# Substitutions in a nanobody against a thioredoxin domain

The nanobody covers a surface of loops and neighboring helices on a thioredoxin domain-containing protein from Micromonosporaceae. All structures and outcomes here are model predictions, and experiments might show something different.

Target sequence: MRKAALLLVLLLAGCSTDPPAVDPSPSTVVPFAGCAGLGPGQAELPEVSLPCFAGGESVQMRQLRGPAVVNFWASWCEPCRAELPAFQRLSELNRVSVVGVATDDRRESAIALADDLGLKIPTLFDSSGELRRALGEPNLPLTLFIDSSGKVTKYVGPALTDEKLAELVRERLGVA

Starting nanobody: EVQLVESGGGLVQAGGSLRLSCVASGITISDDALAWYRQPPGNERDWVATIKDEYLNYADSVKGRFTVSRDNAKNTLYLQMNSLEPEDTATYYCWDHDEDIWGQGTLVTVSS

Here is the predicted structure of the unmutated complex.
Amino acid sequence: MRKAALLLVLLLAGCSTDPPAVDPSPSTVVPFAGCAGLGPGQAELPEVSLPCFAGGESVQMRQLRGPAVVNFWASWCEPCRAELPAFQRLSELNRVSVVGVATDDRRESAIALADDLGLKIPTLFDSSGELRRALGEPNLPLTLFIDSSGKVTKYVGPALTDEKLAELVRERLGVA
Amino acid sequence: EVQLVESGGGLVQAGGSLRLSCVASGITISDDALAWYRQPPGNERDWVATIKDEYLNYADSVKGRFTVSRDNAKNTLYLQMNSLEPEDTATYYCWDHDEDIWGQGTLVTVSS
């Protein structure tokens, strides 16, 4: 068609777009560790799949392997900011799997908080809060404890300190 | 232009109440994480309250006395302050976390 030919320059620019730019946002600027090794397992969680912040395959929540600690947070949540360093320190002990879920948040805002706190744990992104709502939990912070059999218990309460977090890990997961 | 404008501050006696308003223009705040902060004279800015969807949370010092709310039709954030104490004296700021925009502040003075 002669009209399409008159728009040739724009069509060629659109059709021969730059070589598929490697998404410059992939894991290279993301502070979080990759999500490989979070499974395979069985967890008593909703049938929800979440993207890994660092890229790669989405993680199916039912396939998380216990013993694990899953912490839900958002960059706008002041009590979440207060407790996140305890989860980072717990992860550094390498005694249980520690996983973050950045929920109800903008990607860039979550990254900015993680950079500010030095948070590097494997983290899933749930921008719309799908998993939190499926769990029926309106409040943050929220922490899940998945034991080795896949049984899940919840903690909703004041920001966790290192001491209280260690206590819950021992009590709910049997890990010292 | 995007703006947040606080109002409702003033002088009140201890035990009294005030309602602060934060009117947004140039953006719609209904989906945003919104907060109140306050800066007591000669001190740092302290977090007071946050609202995001159904999430409501408060600093311990104001819990039970202050209520944050939002009227989406008016594009307005509110802070209802009851049982005011002299230590509540501060300039109160609203903040849209998602846009990183602050209001100009409104002064609240609570006399003993």

Numbering is sequential along each chain, without an antibody scheme. Initially, binder A33, K52, Y55 and H97 lie against target W76, framework residues Y37 and W47 meet target E78, and binder D98 meets target R106. Each trial is compared with the parent sequence, the best design so far.

## Trial 1: D98N

Gain, loss or no change from D98N in CDR3?

Prediction: Essentially no change. Asparagine removes the negative charge and loses packing against target R106, but keeps the hydrogen bond to it. That bond uses the binder's backbone, which may explain the tolerance. The parent sequence keeps D98.

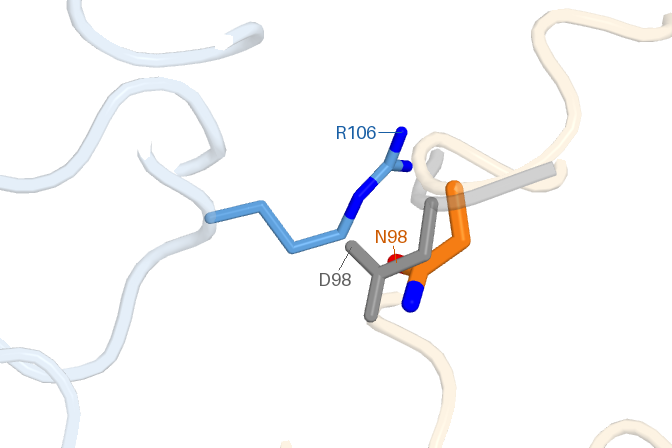
D98N beside target R106, with the old side chain gray, the new one orange and the target blue. Only one of the repeated predictions is pictured each time, with dashes for its possible hydrogen bonds; a bond that most other predictions lack is treated as absent in the text.

## Trial 2: A33L

Does A33L in CDR1 improve, impair or maintain binding?

Prediction: Likely impairs it severely. Alanine rests against target W76, whereas the leucine variant cannot be placed reliably. There is probably too little room for a larger side chain, and A33 stays.

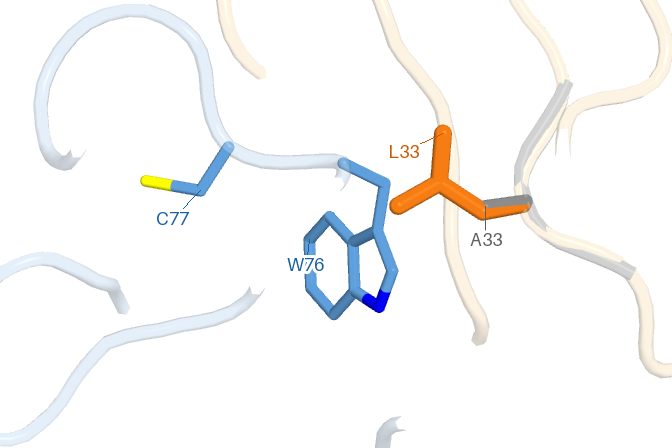
A33L, overlaid on the parent's pose, near target W76 and C77.

## Trial 3: K52Y

Is binding better after K52Y in CDR2, or not?

Prediction: Not better; it is far worse. Lysine lies against target W76, and tyrosine leaves no dependable model of the complex. A rigid ring may not fit where the flexible, charged chain does. K52 stays.

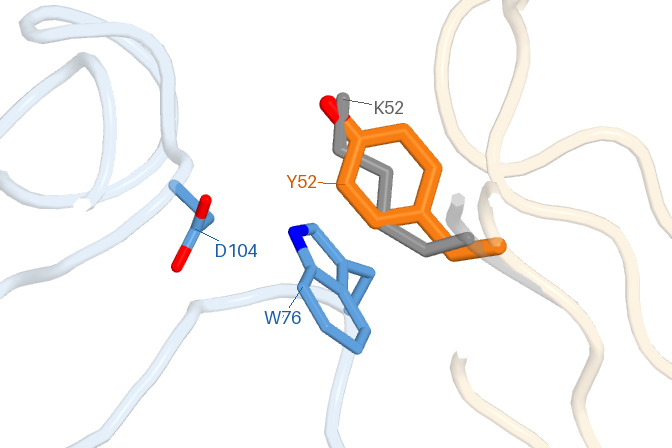
K52Y with target W76 and D104.

## Trial 4: A33Y

What would you expect from A33Y in CDR1?

Prediction: Expect much weaker binding. Alanine's contact with target W76 gives way to an uncertain binding arrangement. Aromatic rings can stack on tryptophan, but that takes space this position seems to lack. A33 stays.

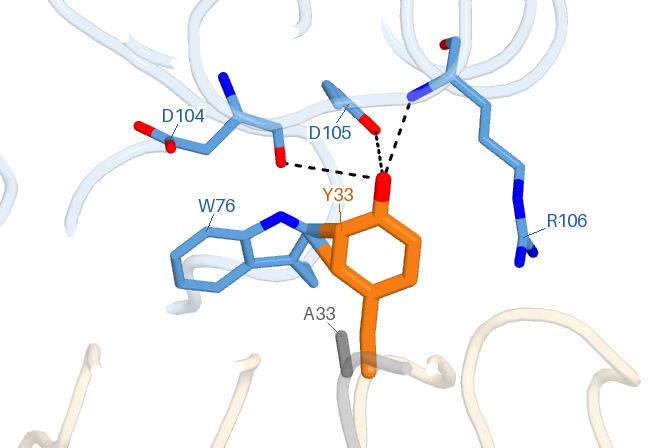
A33Y with target W76, D104, D105 and R106.

## Trial 5: T50K

Is the CDR2 variant T50K predicted to bind more strongly?

Prediction: No, it appears to bind far more weakly. Threonine only grazes target W76, and with lysine no convincing complex emerges. A long, charged side chain may be hard to bury beside the ring. The substitution is dropped.

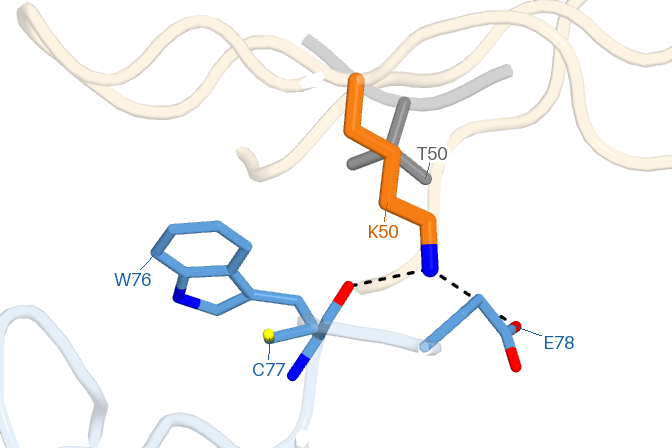
T50K with target W76, C77 and E78.

## Trial 6: Y55L

Does Y55L in CDR2 compromise binding relative to the parent sequence?

Prediction: No, it is a large improvement. Tyrosine touches target W76 and L140, while leucine nestles among W76, D104, R132 and P138. Elsewhere, binder D32 and E54 gain salt bridges to target R106 and R132, respectively, and binder T50 settles against W76. The smaller, branched side chain plausibly lets the surfaces close together. Y55L is carried forward.

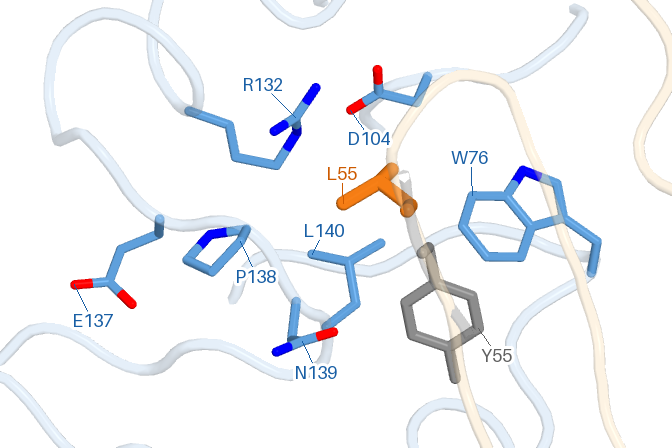
Y55L among target W76, D104, R132, P138 and L140.

## Trial 7: H97Y

Gain, loss or no change from H97Y in CDR3?

Prediction: Loss. Both residues hydrogen-bond to target S75 and contact S75 and W76, so local contacts do not explain the result. A salt bridge between binder E99 and target R106 disappears, which may contribute. H97 stays.

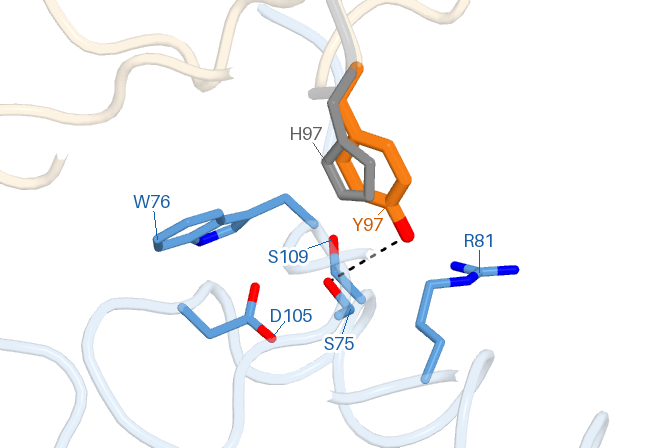
H97Y near target S75 and W76.

## Trial 8: L55V

Does L55V in CDR2 improve, impair or maintain binding?

Prediction: Likely impairs it. Valine keeps contact with target W76 and picks up N139, but loses D104, R132 and P138. One carbon shorter than leucine, it seems unable to span this site. L55 stays.

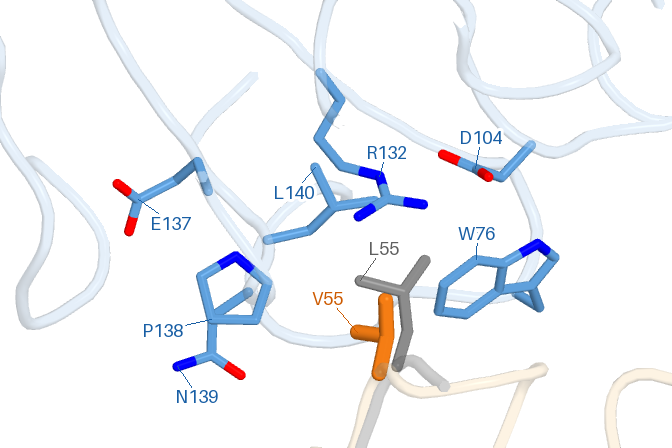
L55V among target W76, D104, R132, P138 and N139.

## Trial 9: D98Y

Is binding better after D98Y in CDR3, or not?

Prediction: Better, yes. Aspartate engages only target R106. Tyrosine hydrogen-bonds to target D105 and the R106 backbone, and lies against R106 and S109, although binder E99 loses its salt bridge to R106. Since asparagine makes little difference here, the ring and hydroxyl probably matter more than removing the charge. D98Y joins the parent sequence.

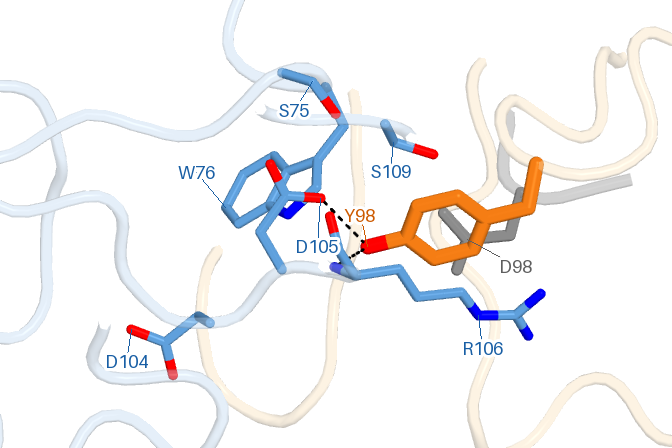
D98Y near target D105, R106 and S109.

## Trial 10: T50A

What would you expect from T50A in CDR2?

Prediction: Expect roughly unchanged binding. Threonine now sits against target W76, while alanine hardly reaches it, suggesting that threonine's contact contributes little. The parent sequence is unchanged.

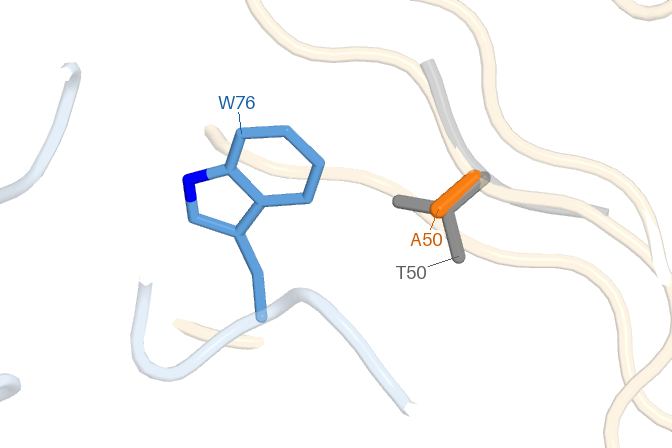
T50A beside target W76.

## Trial 11: T50A, L56I and N57S

Is a CDR2 variant combining T50A, L56I and N57S predicted to bind more strongly?

Prediction: Yes, it appears to. Binder A50 contacts target W76, as threonine does. Where L56 only brushes target P138 and N139, the I56 backbone hydrogen-bonds to N139 and to the backbones of P138 and L140. Binder S57 keeps asparagine's hydrogen bond to the target L140 backbone and adds packing against C77 and L140.

Binder K52, L55 and D60 gain contacts with target D104, L140 and P158, respectively, while binder Y37 loses its hydrogen bond to target E78. CDR2 seems to sit more snugly, though this trial cannot credit any single substitution. All three are carried forward.

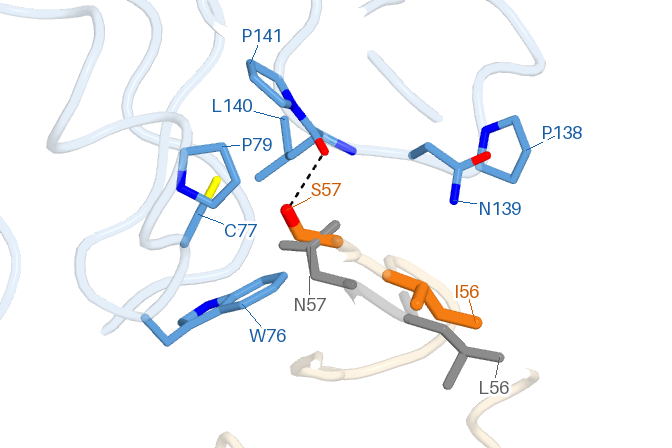
N57S and L56I near target C77, P138, N139 and L140.

## Trial 12: A33R

Does A33R in CDR1 compromise binding relative to the parent sequence?

Prediction: Yes, severely. Alanine fits against target W76, but the arginine variant finds no reliable placement, despite the acidic target residues D104 and D105 nearby. Aliphatic, aromatic and charged replacements fare alike, pointing to size as the problem. A33 stays.

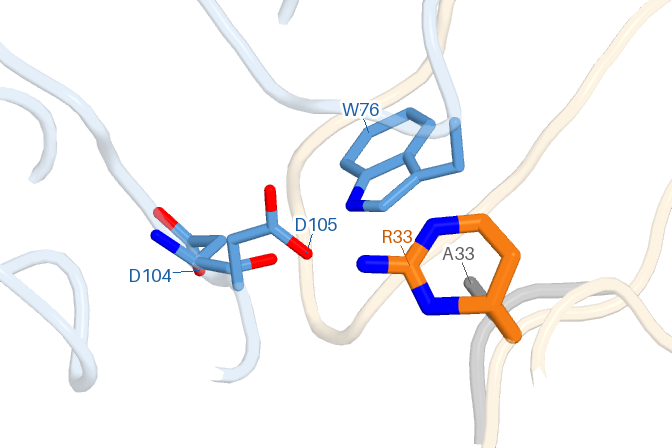
A33R, overlaid on the parent's pose, near target W76, D104 and D105.

## Trial 13: I56L

Gain, loss or no change from I56L in CDR2?

Prediction: No appreciable change. The hydrogen bond to target N139 goes, but the backbone pairing with P138 and L140 survives. That pairing apparently does not require isoleucine. The parent sequence keeps I56.

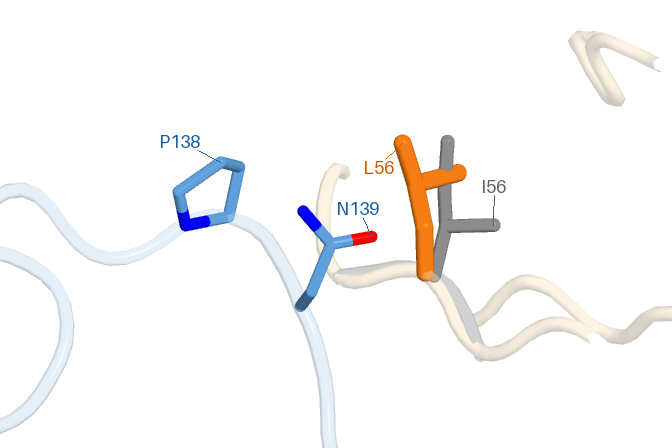
I56L beside target P138 and N139.

## Trial 14: A50T, L55Y and Y98D

Does restoring starting residues with A50T, L55Y and Y98D improve, impair or maintain binding?

Prediction: Likely impairs it greatly. Binder T50 only skims target W76, Y55 keeps just W76 and L140 of leucine's partners, and D98 retains only packing against target R106. The nanobody shifts: its Y37 regains the bond to target E78, but its K52 leaves target D104 and its E54 loses salt bridges to target R132 and R133. Earlier single substitutions suggest that positions 55 and 98 matter more than 50. None of these reversions is kept.

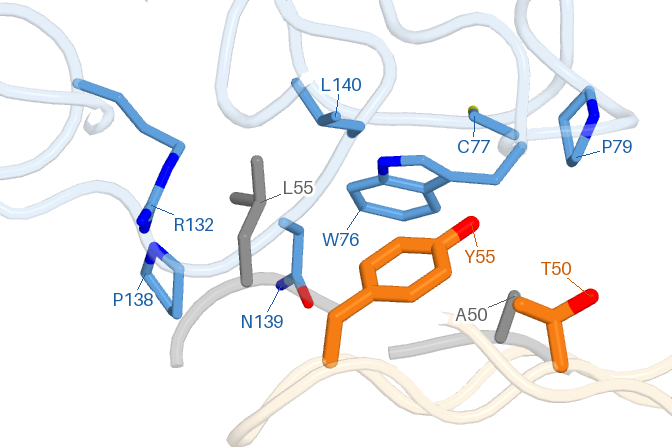
L55Y and A50T near target W76, R132, P138 and L140.

## Trial 15: S57N

Is binding better after S57N in CDR2, or not?

Prediction: Not better; it is worse. Asparagine keeps the hydrogen bond to the target L140 backbone but loses serine's packing against C77 and L140. Binder A50 and K52 lose packing with target W76 and D104, respectively, and binder I56 loses its backbone bond to target P138, although binder Y37 again bonds to target E78. Serine's small size probably lets CDR2 approach closely, which would help explain trial 11. S57 stays.

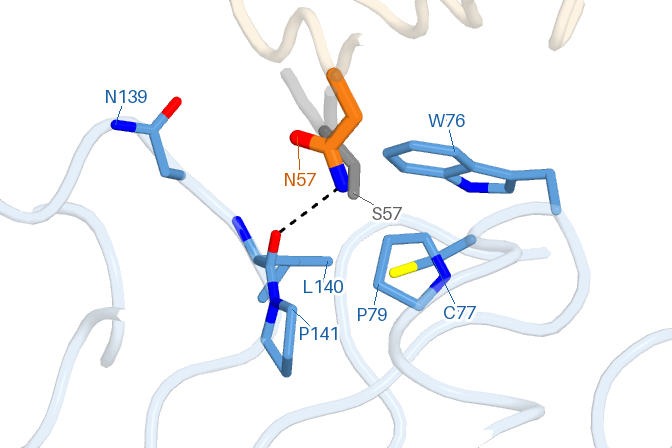
S57N near target W76, C77 and L140.

## What this target wants from a binder

The best design carries T50A, Y55L, L56I, N57S and D98Y. It is predicted to bind far better than the starting nanobody, with a confidently modelled interface.

Best sequence: EVQLVESGGGLVQAGGSLRLSCVASGITISDDALAWYRQPPGNERDWVAAIKDELISYADSVKGRFTVSRDNAKNTLYLQMNSLEPEDTATYYCWDHYEDIWGQGTLVTVSS

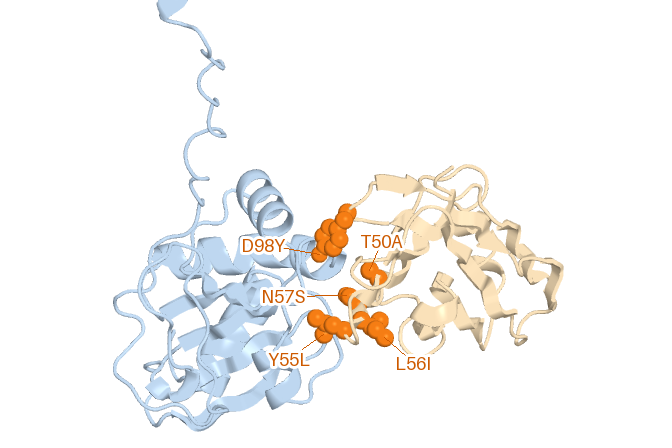
The whole complex, with the target pale blue, the binder pale orange and side chains that differ from the start as orange spheres.

The predictions favor a binder that fits closely around target W76 and engages the loops beside it. Binder position 55 does best with leucine, which reaches from W76 to target R132 and P138. Position 57 suits a small, polar serine against target C77 and L140, and position 98 suits a tyrosine that both packs and hydrogen-bonds around target D105 and R106. Acidic binder residues D32 and E54 complement the target's arginines, though neither is varied here.

Binder position 56 appears to work through its backbone and accepts leucine or isoleucine, while position 50 accepts alanine or threonine. The predictions also favor keeping binder A33, K52 and H97. Above all, they argue against added bulk beside target W76: large side chains at binder position 33, lysine at 50, or tyrosine at 52 or 55.